A glutamate on a helix of the target sat amid a site that also took in neighboring acidic residues, a short strand and a loop phenylalanine. The target was the mycofactocin biosynthesis chaperone MftB from Pedobacter, possibly just one domain of it, and the binder was a nanobody. All structures and outcomes here were predictions, with no experimental affinity data behind them.

Target sequence: MSLYPIAVVYEDVTYHFQVSEYPHYDELRCKFNVYYCGELVATFTPGKDHILHLCKKYGNVKDQLLDLVAEQIEKLYRYGFFLQ

Starting nanobody: QVQLVESGGGLVQAGGSLRLSCAASGRTSSIFLVGWFRQAPGKEREIVGAIRWSGFSTYYADSVRGRVTISRDYAQNTVYLQMNSLKPEDTAVYYCAAIASRSGRTLFRPEDYDYWGQGTQVTVSS

The predicted pose of the binder on its target:
């Protein structure tokens, strides 16, 4: 399981997340786990539209901030609009 | 709980340009994606493109790729559709629409969009 850092800027503040990939994802387990300050805060999986969709939210991290994290994952994995 | 209002439509000559605006109000923080759709007479509503509400990623349908740009003004909660090199076949009613759910939805299907504007007419003359 790879764990790597992702940083995003929201309202002029830099937030640092760590992300892991679950390589055997299915209907019960989503592909990406997102951690903030050591705590699991969200999981994402790619949809047919090439965009990461939220599977489950565990914390109170703002949806807009999680959207930015998902976009960065899409960029790194060439998902979403970055397939073009 | 989200209201969308399109503006900027009108009559333009072929080869010209037009910028449409989609002003969002209400619970705009709930928005995940905004898509632009168009519907020509006698045809089904089709996607033109989409933008992530929080972020920079955009999608464009093949029929308009290279001729349109979607952007957002974060301060005014407005999404723009800039259309260049317009053709008579671009004549349609253009709609903006928003997805608020972050799961179980796709950007391509009109039925997956939760909120819709009333539409703005674009007419491209020869």
């Amino acid at each position: 399981m790879s764990l790597y850092p992702i940083a995003v800027v929201y309202e002029d503040v830099t937030y640092h997340f760590q992300v892991s990939e679950y390589p055997h994802y299915d209907e019960l387990r989503c592909k990406f786990n997102v951690y903030y300050c050591g705590e699991l805060v969200a999981t994402f999986t790619p949809g047919k539209d090439h965009i990461l969709h939220l599977c489950k939210k565990y914390g109170n991290v703002k949806d807009q901030l999680l959207d930015l994290v998902a976009e960065q994952i899409e960029k790194l994995y060439r998902y979403g609009f970055f397939l073009q | 709980q989200v209201q969308l209002v399109e503006s900027g439509g009108g009559l333009v000559q072929a080869g010209g340009s037009l910028r449409l605006s989609c002003a969002a109000s209400g619970r705009t923080s709930s928005i995940f994606l905004v898509g632009w759709f168009r519907q020509a007479p006698g045809k089904e509503r089709e996607i033109v493109g989409a933008i992530r509400w929080s972020g920079f990623s955009t999608y464009y349908a093949d029929s308009v790729r290279g001729r349109v740009t979607i952007s957002r003004d974060y301060a005014q909660n407005t999404v723009y559709l800039q259309m260049n090199s317009l053709k008579p076949e671009d004549t349609a009613v253009y709609y903006c629409a928003a997805i608020a759910s972050r799961s179980g939805r796709t950007l391509f299907r009109p039925e997956d969009y939760d909120y819709w504007g009333q539409g703005t007419q674009v007419t491209v003359s020869s």

Numbering ran sequentially along each chain, with no antibody scheme. The nanobody's CDR2 faced that glutamate, Glu71, while CDR3 reached the target's Asp67, strand and Asp49 loop. Each trial edited the best nanobody so far, the reference, and was compared with it.

The first trial put alanine in place of Ser57 in CDR2, which hydrogen-bonded to the target's Glu71 through both backbone and side chain and lay against Phe81. The modelled complex appeared far less stable than the reference. No reliable pose emerged, suggesting that the missing hydroxyl had helped anchor the loop.

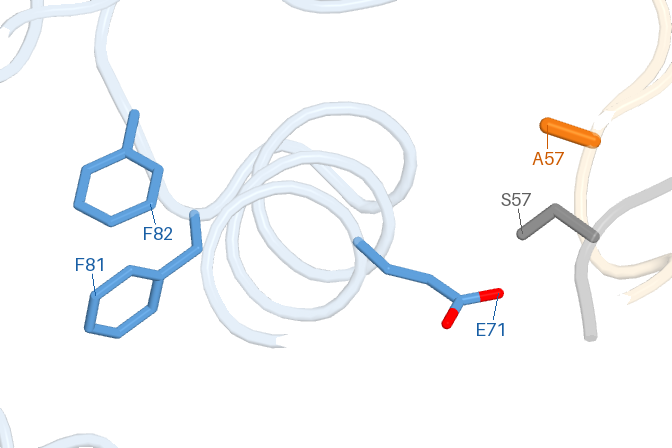
Alanine in place of Ser57 near the target's Glu71 and Phe81, with the old side chain gray, the new one orange and target residues blue. Each close-up shows one of several predicted models, with close polar atoms joined by dashes; the text counts only contacts that most of the models share.

Valine in place of Ser54, a CDR2 residue resting on the target's Gln64, was predicted to enhance affinity. Valine kept that contact and reached the target's Leu68, probably covering some nonpolar helix surface. This became the reference.

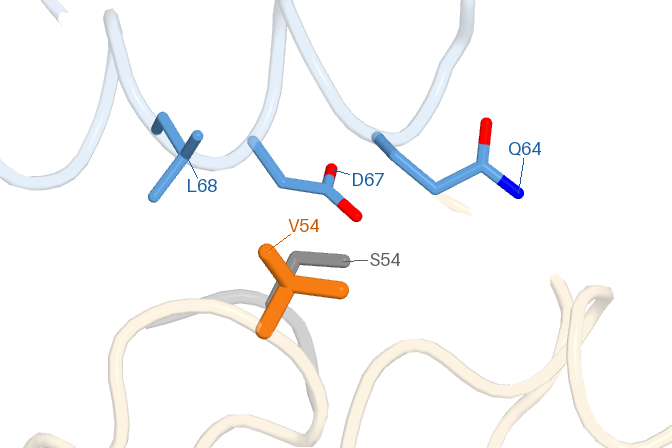
Valine in place of Ser54, with the target's Gln64, Asp67 and Leu68.

With leucine in place of Ser57, the serine bonded twice to the target's Glu71, predicted affinity fell. Leucine kept the backbone bond and met the target's Glu74, but lost the side-chain bond and Phe81. A hydrocarbon was presumably a poor partner for two carboxylates.

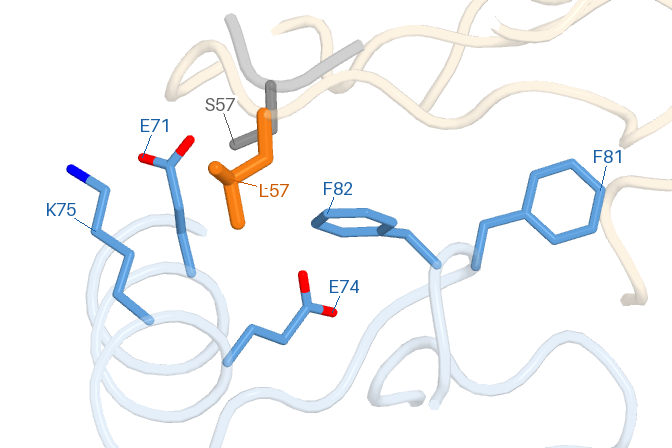
Leucine in place of Ser57, with the target's Glu71, Glu74 and Phe81.

Next came alanine in place of Gly55, which grazed the target's Leu68 and Glu71, and serine in place of Thr106, which rested on Asp49 from CDR3. The model suggested lower affinity than before. Ala55 pressed on Glu71, Ser106 only brushed Asp49, and the binder lost Ser57's backbone bond to Glu71 and Arg52's bond to Asp67. The added methyl may have displaced CDR2, though neither edit was tested alone.

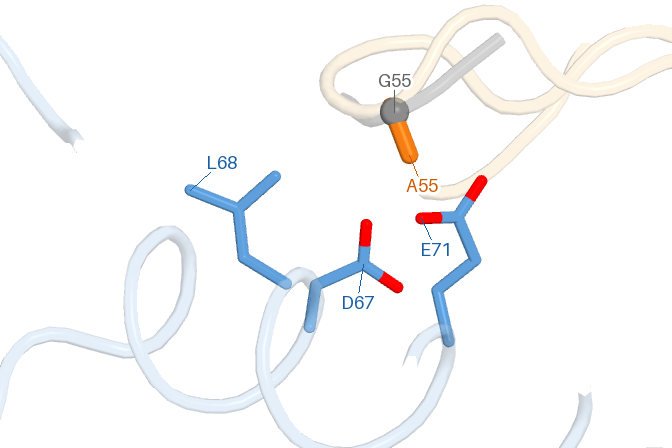
Alanine in place of Gly55, with the target's Asp67, Leu68 and Glu71.

Prolines then went in place of Arg102 and Ser103 in CDR3. The arginine paired backbones with the target's Leu54, touched Asp63 and formed a salt bridge with Asp67, while the serine skimmed Leu54. The modelled complex appeared far less stable than the reference and had no trustworthy pose. Proline lacks both a charge and a backbone NH, so it plausibly undid the arginine's interactions, but either edit could have contributed.

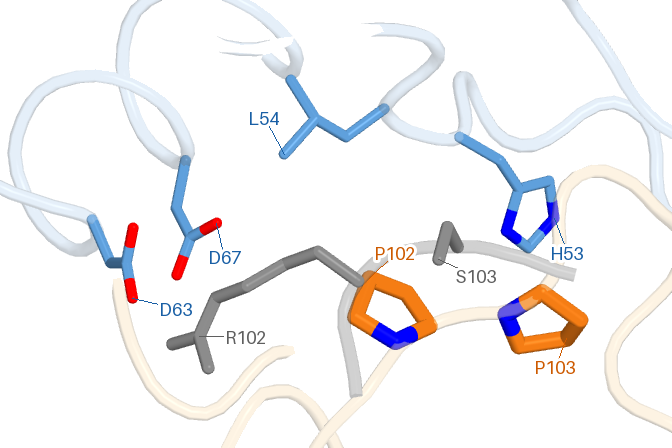
Prolines in place of Arg102 and Ser103, laid onto the earlier pose beside the target's Leu54, Asp63 and Asp67.

Isoleucine in place of Leu33, a CDR1 residue in light contact with the target's Ile51 and Phe81, was predicted to preserve affinity. Isoleucine settled on Phe81 and the binder's Phe32 on Ile51, while CDR3 gave up contacts with Asp63 and Asp49. The trade seemed even, and the reference stayed.

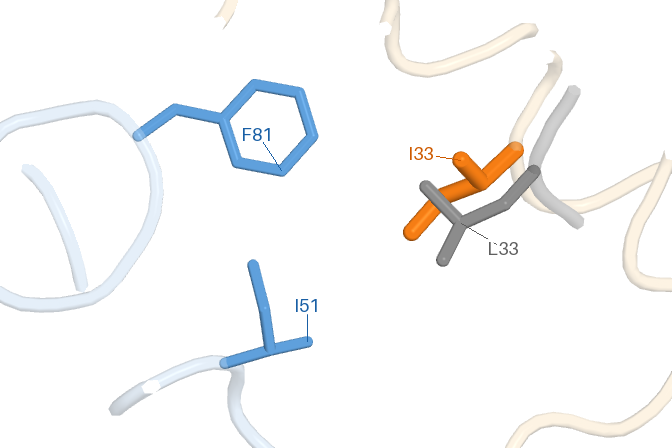
Isoleucine in place of Leu33, with the target's Ile51 and Phe81.

When tyrosine went in place of Ser57, whose hydroxyl held the target's Glu71, computed affinity fell. The pose shifted, with the ring on the target's Ile51 and only the backbone bond to Glu71 surviving. Like alanine and leucine, tyrosine apparently could not replace a short hydrogen-bond donor.

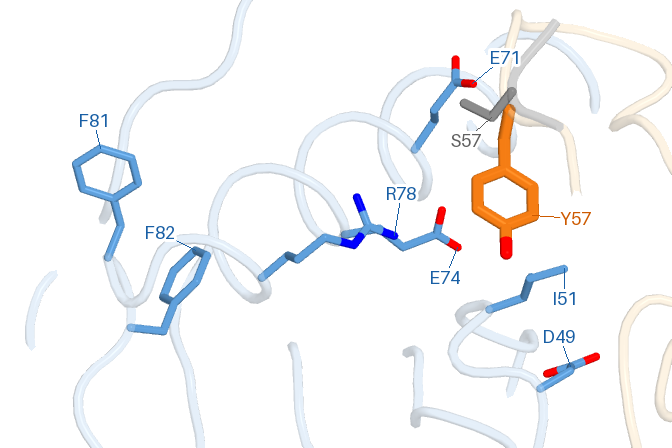
Tyrosine in place of Ser57, with the target's Ile51, Glu71 and Phe81.

Phenylalanine was tried in place of Leu33, at the fringe of the target's Ile51 and Phe81. The model suggested that it left affinity lower. The ring lay on Ile51, and the binder's Arg52 gained a salt bridge to Asp67. The same CDR3 contacts went as with isoleucine, so those losses did not explain the difference; the ring may have been too bulky.

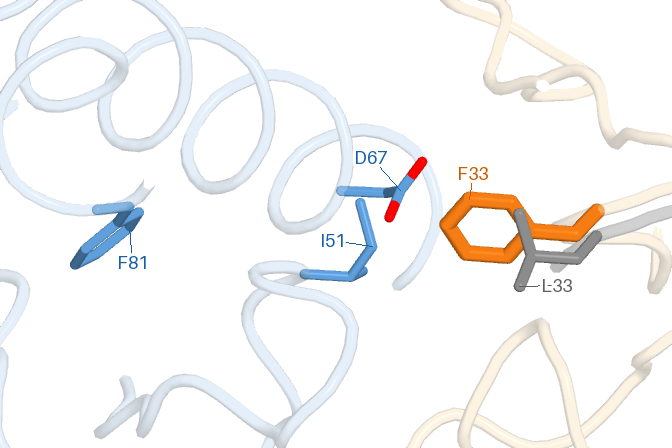
Phenylalanine in place of Leu33, with the target's Ile51, Asp67 and Phe81.

Threonine went in place of Arg52 in CDR2, which bonded to the target's Asp67 backbone, lay along Glu71 and formed a salt bridge with Glu74. The modelled complex appeared far less stable than the reference. It could not be posed with confidence, probably because threonine had neither the reach nor the charge for this acidic helix.

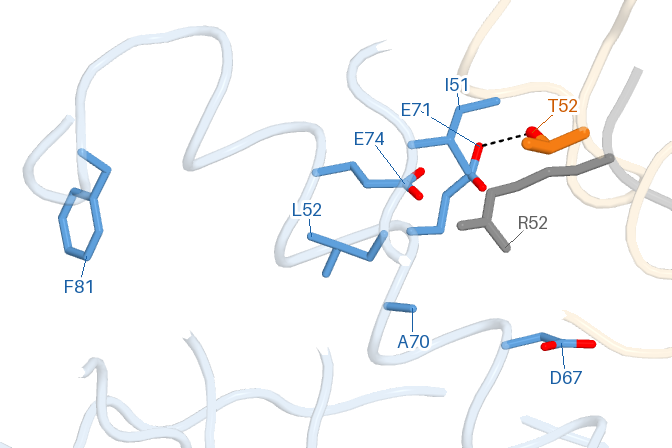
Threonine in place of Arg52, with the target's Asp67, Glu71 and Glu74.

Tyrosine in place of Phe108, which leaned from CDR3 on the target's Lys48 and Asp49, was predicted to leave affinity about level. The ring kept only Asp49, and its hydroxyl found no evident partner. The edit was not kept.

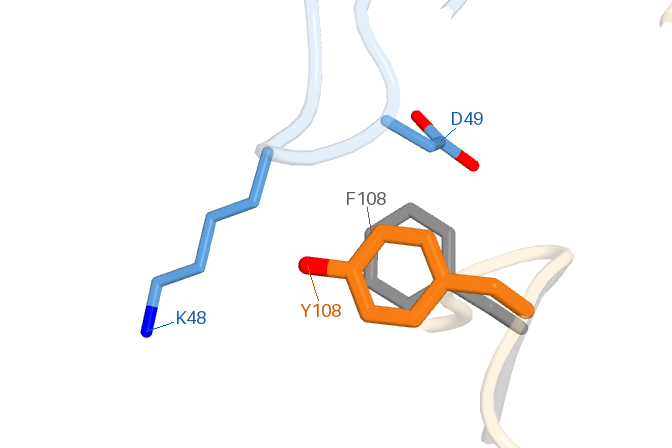
Tyrosine in place of Phe108, with the target's Lys48 and Asp49.

Tyrosine in place of Phe108, by the target's Asp49 loop, was then combined with proline in place of Val54, which covered Gln64 and Leu68. Predicted affinity fell sharply, and no dependable pose remained. Since tyrosine alone had been neutral, proline was the likely cause, perhaps by distorting the CDR2 backbone.

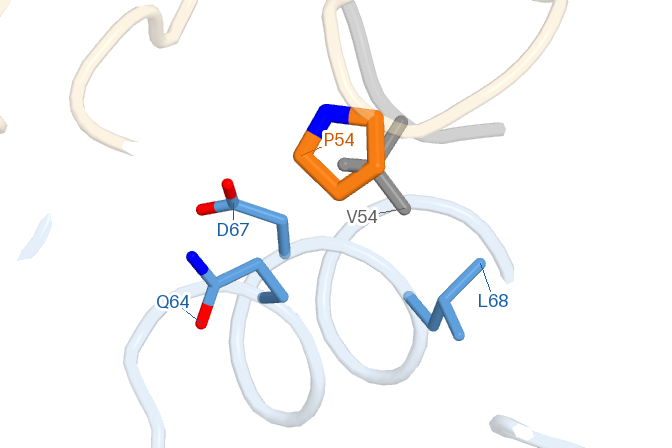
Proline in place of Val54, laid onto the earlier pose beside the target's Gln64, Asp67 and Leu68.

Another trial paired glycine in place of Phe56, which hardly met the target's Glu71, with serine in place of Leu107. That CDR3 leucine bonded through its backbone to the target's Asp49 and touched Ile51 and Phe81. The model suggested higher affinity than before. Ser107 traded packing for a second hydrogen bond to Asp49, Gly56 stayed marginal, and the binder's Val54 reached Asp67. The new bond or a freer CDR2 could have helped, and both edits entered the reference.

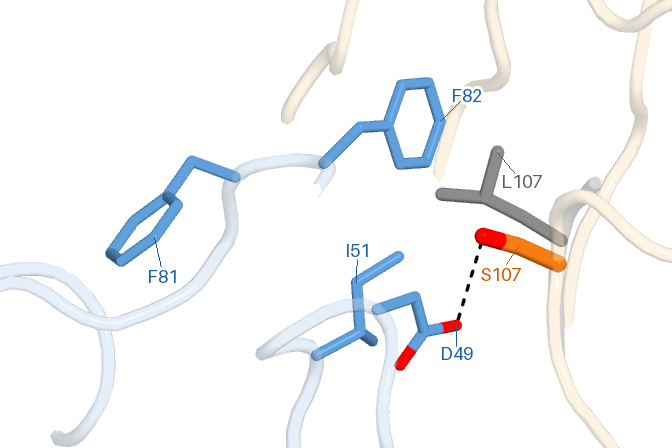
Serine in place of Leu107, with the target's Asp49, Ile51 and Phe81.

On this background, tyrosine again went in place of Phe108, which now touched only the target's Asp49. The modelled complex appeared about as stable as the reference. The ring stayed on Asp49 and the binder's framework Arg65 bonded to the target's Gln84, to no evident benefit, so phenylalanine remained.

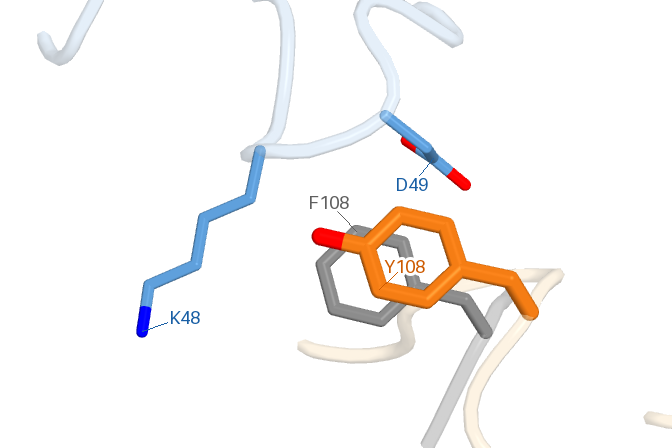
Tyrosine in place of Phe108 on the newer background, with the target's Lys48 and Asp49.

Threonine in place of Ser103, which brushed the target's His53 and Leu54, was predicted to preserve affinity. It sat more firmly on Leu54, but one methyl at the margin probably added little, and the reference stood.

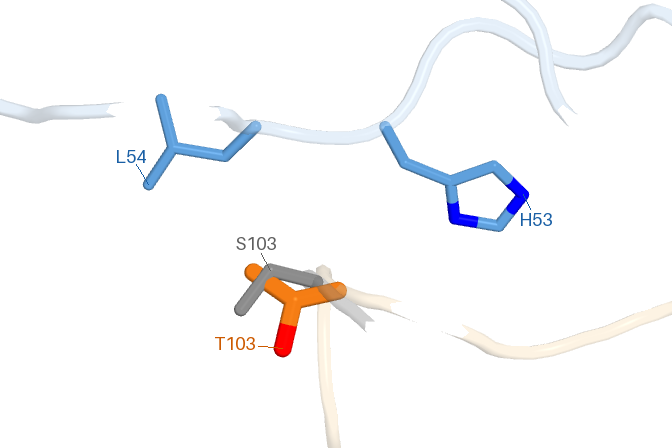
Threonine in place of Ser103, with the target's His53 and Leu54.

With arginine in place of Ser107, which bonded twice to the target's Asp49, computed affinity dropped steeply. Arginine kept the backbone bond, bonded to Asp49's own backbone and lay on Asp49 and Ile51. It formed no salt bridge, but the contacts did not account for so large a loss.

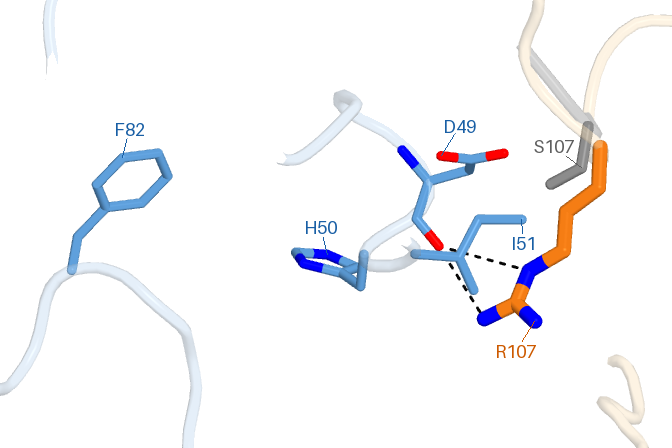
Arginine in place of Ser107, with the target's Asp49 and Ile51.

Arginine was also tried in place of Gly104, a CDR3 residue with no steady hold on the target. The model suggested that it left affinity higher, and it joined the reference. Arg104 merely grazed the target's His53. Elsewhere the binder's Arg52 reached Phe81, Arg102 settled on Asp67 and Arg65 bonded to Gln84, while backbone bonds to Gln64 and His53 and Thr106's contact with Asp49 disappeared. The gain may have been indirect, through loop shape or attraction to an acidic site.

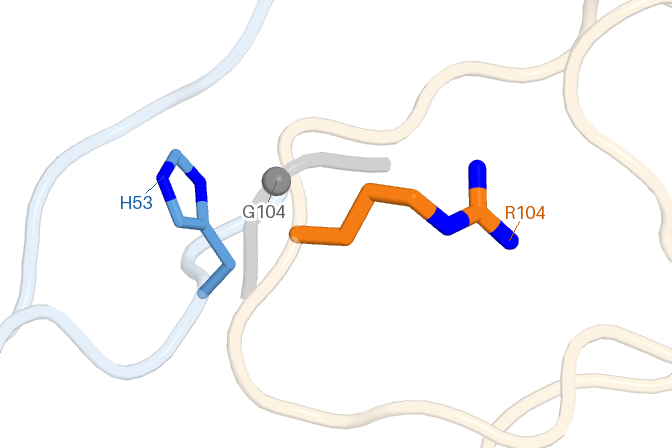
Arginine in place of Gly104, with the target's His53.

Glycine in place of Ala50, which touched the target's Phe81 from CDR2, came with valine in place of Phe108. That ring now lay on the target's Asp49, Ile51 and Phe81, with a backbone bond to Asp49. The modelled complex appeared less stable than the reference. Neither new residue kept a steady contact, and the binder's Leu33 and Arg52 also left Phe81. Despite some new contacts elsewhere, the two edits together probably uncovered this hydrophobic patch.

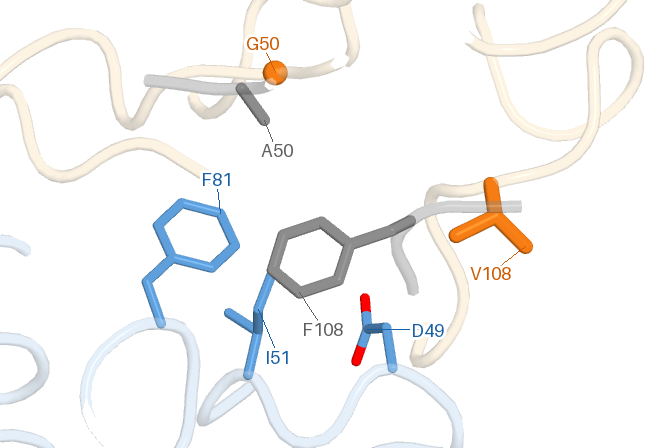
Valine in place of Phe108 and glycine in place of Ala50, with the target's Asp49, Ile51 and Phe81.

Lysine in place of Gly55, just within reach of the target's Leu68 and Glu71, was predicted to reduce affinity greatly. No convincing pose emerged, despite the complementary charge. Taken with the earlier alanine variant, this suggested a need for glycine's small size or backbone freedom.

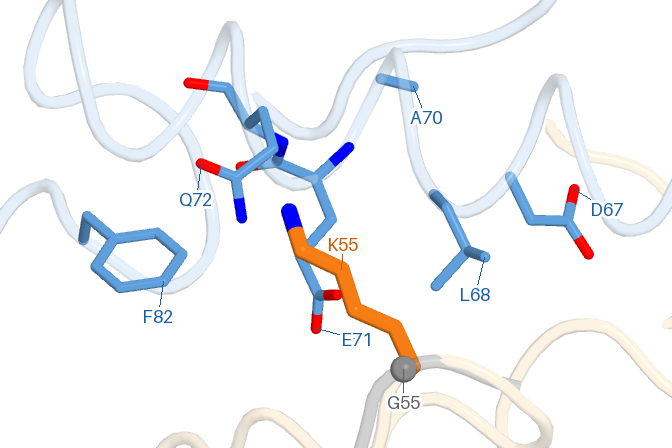
Lysine in place of Gly55, laid onto the earlier pose beside the target's Asp67, Leu68 and Glu71.

Threonine in place of Arg52, which spanned the target's Asp67, Ala70, Glu71, Glu74 and Phe81, was paired with leucine in place of Ser103, still skimming His53 and Leu54. Predicted affinity fell a long way. Thr52 bonded to Glu71 and touched Phe81 but lost the Asp67 bond and Glu74 salt bridge, while Leu103 stayed peripheral and other contacts with Asp63, Asp67 and His53 lapsed. Threonine alone had also fared badly, making it the likelier cause.

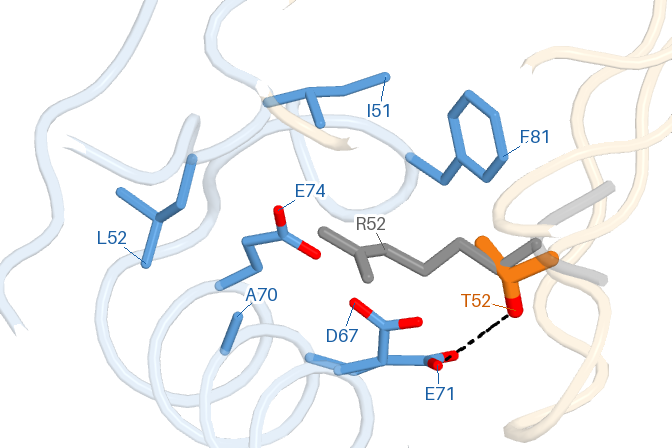
Threonine in place of Arg52 in the double variant, with the target's Asp67, Glu71, Glu74 and Phe81.

The best design carried Val54, Gly56, Arg104 and Ser107. It was predicted to bind far better than the starting nanobody, with a confidently modelled interface.

Final nanobody: QVQLVESGGGLVQAGGSLRLSCAASGRTSSIFLVGWFRQAPGKEREIVGAIRWVGGSTYYADSVRGRVTISRDYAQNTVYLQMNSLKPEDTAVYYCAAIASRSRRTSFRPEDYDYWGQGTQVTVSS

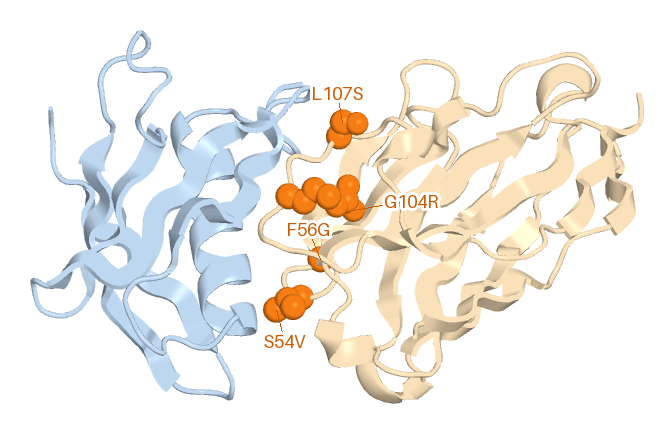
The whole final complex, with the target pale blue, the binder pale orange and side chains that differ from the start as orange spheres.

For this target, the predictions favored meeting the acidic helix with well-placed donors: the binder's Arg52 for Glu74 and the Asp67 backbone, Ser57 for Glu71, and Arg102 for Asp67, with its backbone paired to the target's Leu54. They favored valine at binder position 54 against the target's Leu68, glycine at 55, and hydrophobic cover for the target's Ile51 and Phe81 from an aliphatic residue at 33 and, tentatively, Ala50 and an aromatic ring at 108. Ser107, beside the target's Asp49, was favored in company with Gly56. Positive charge helped at binder position 104 but was disfavored at 55 and 107, as were shortening Arg52, the three replacements for Ser57, and prolines at 54 or at 102 and 103 together.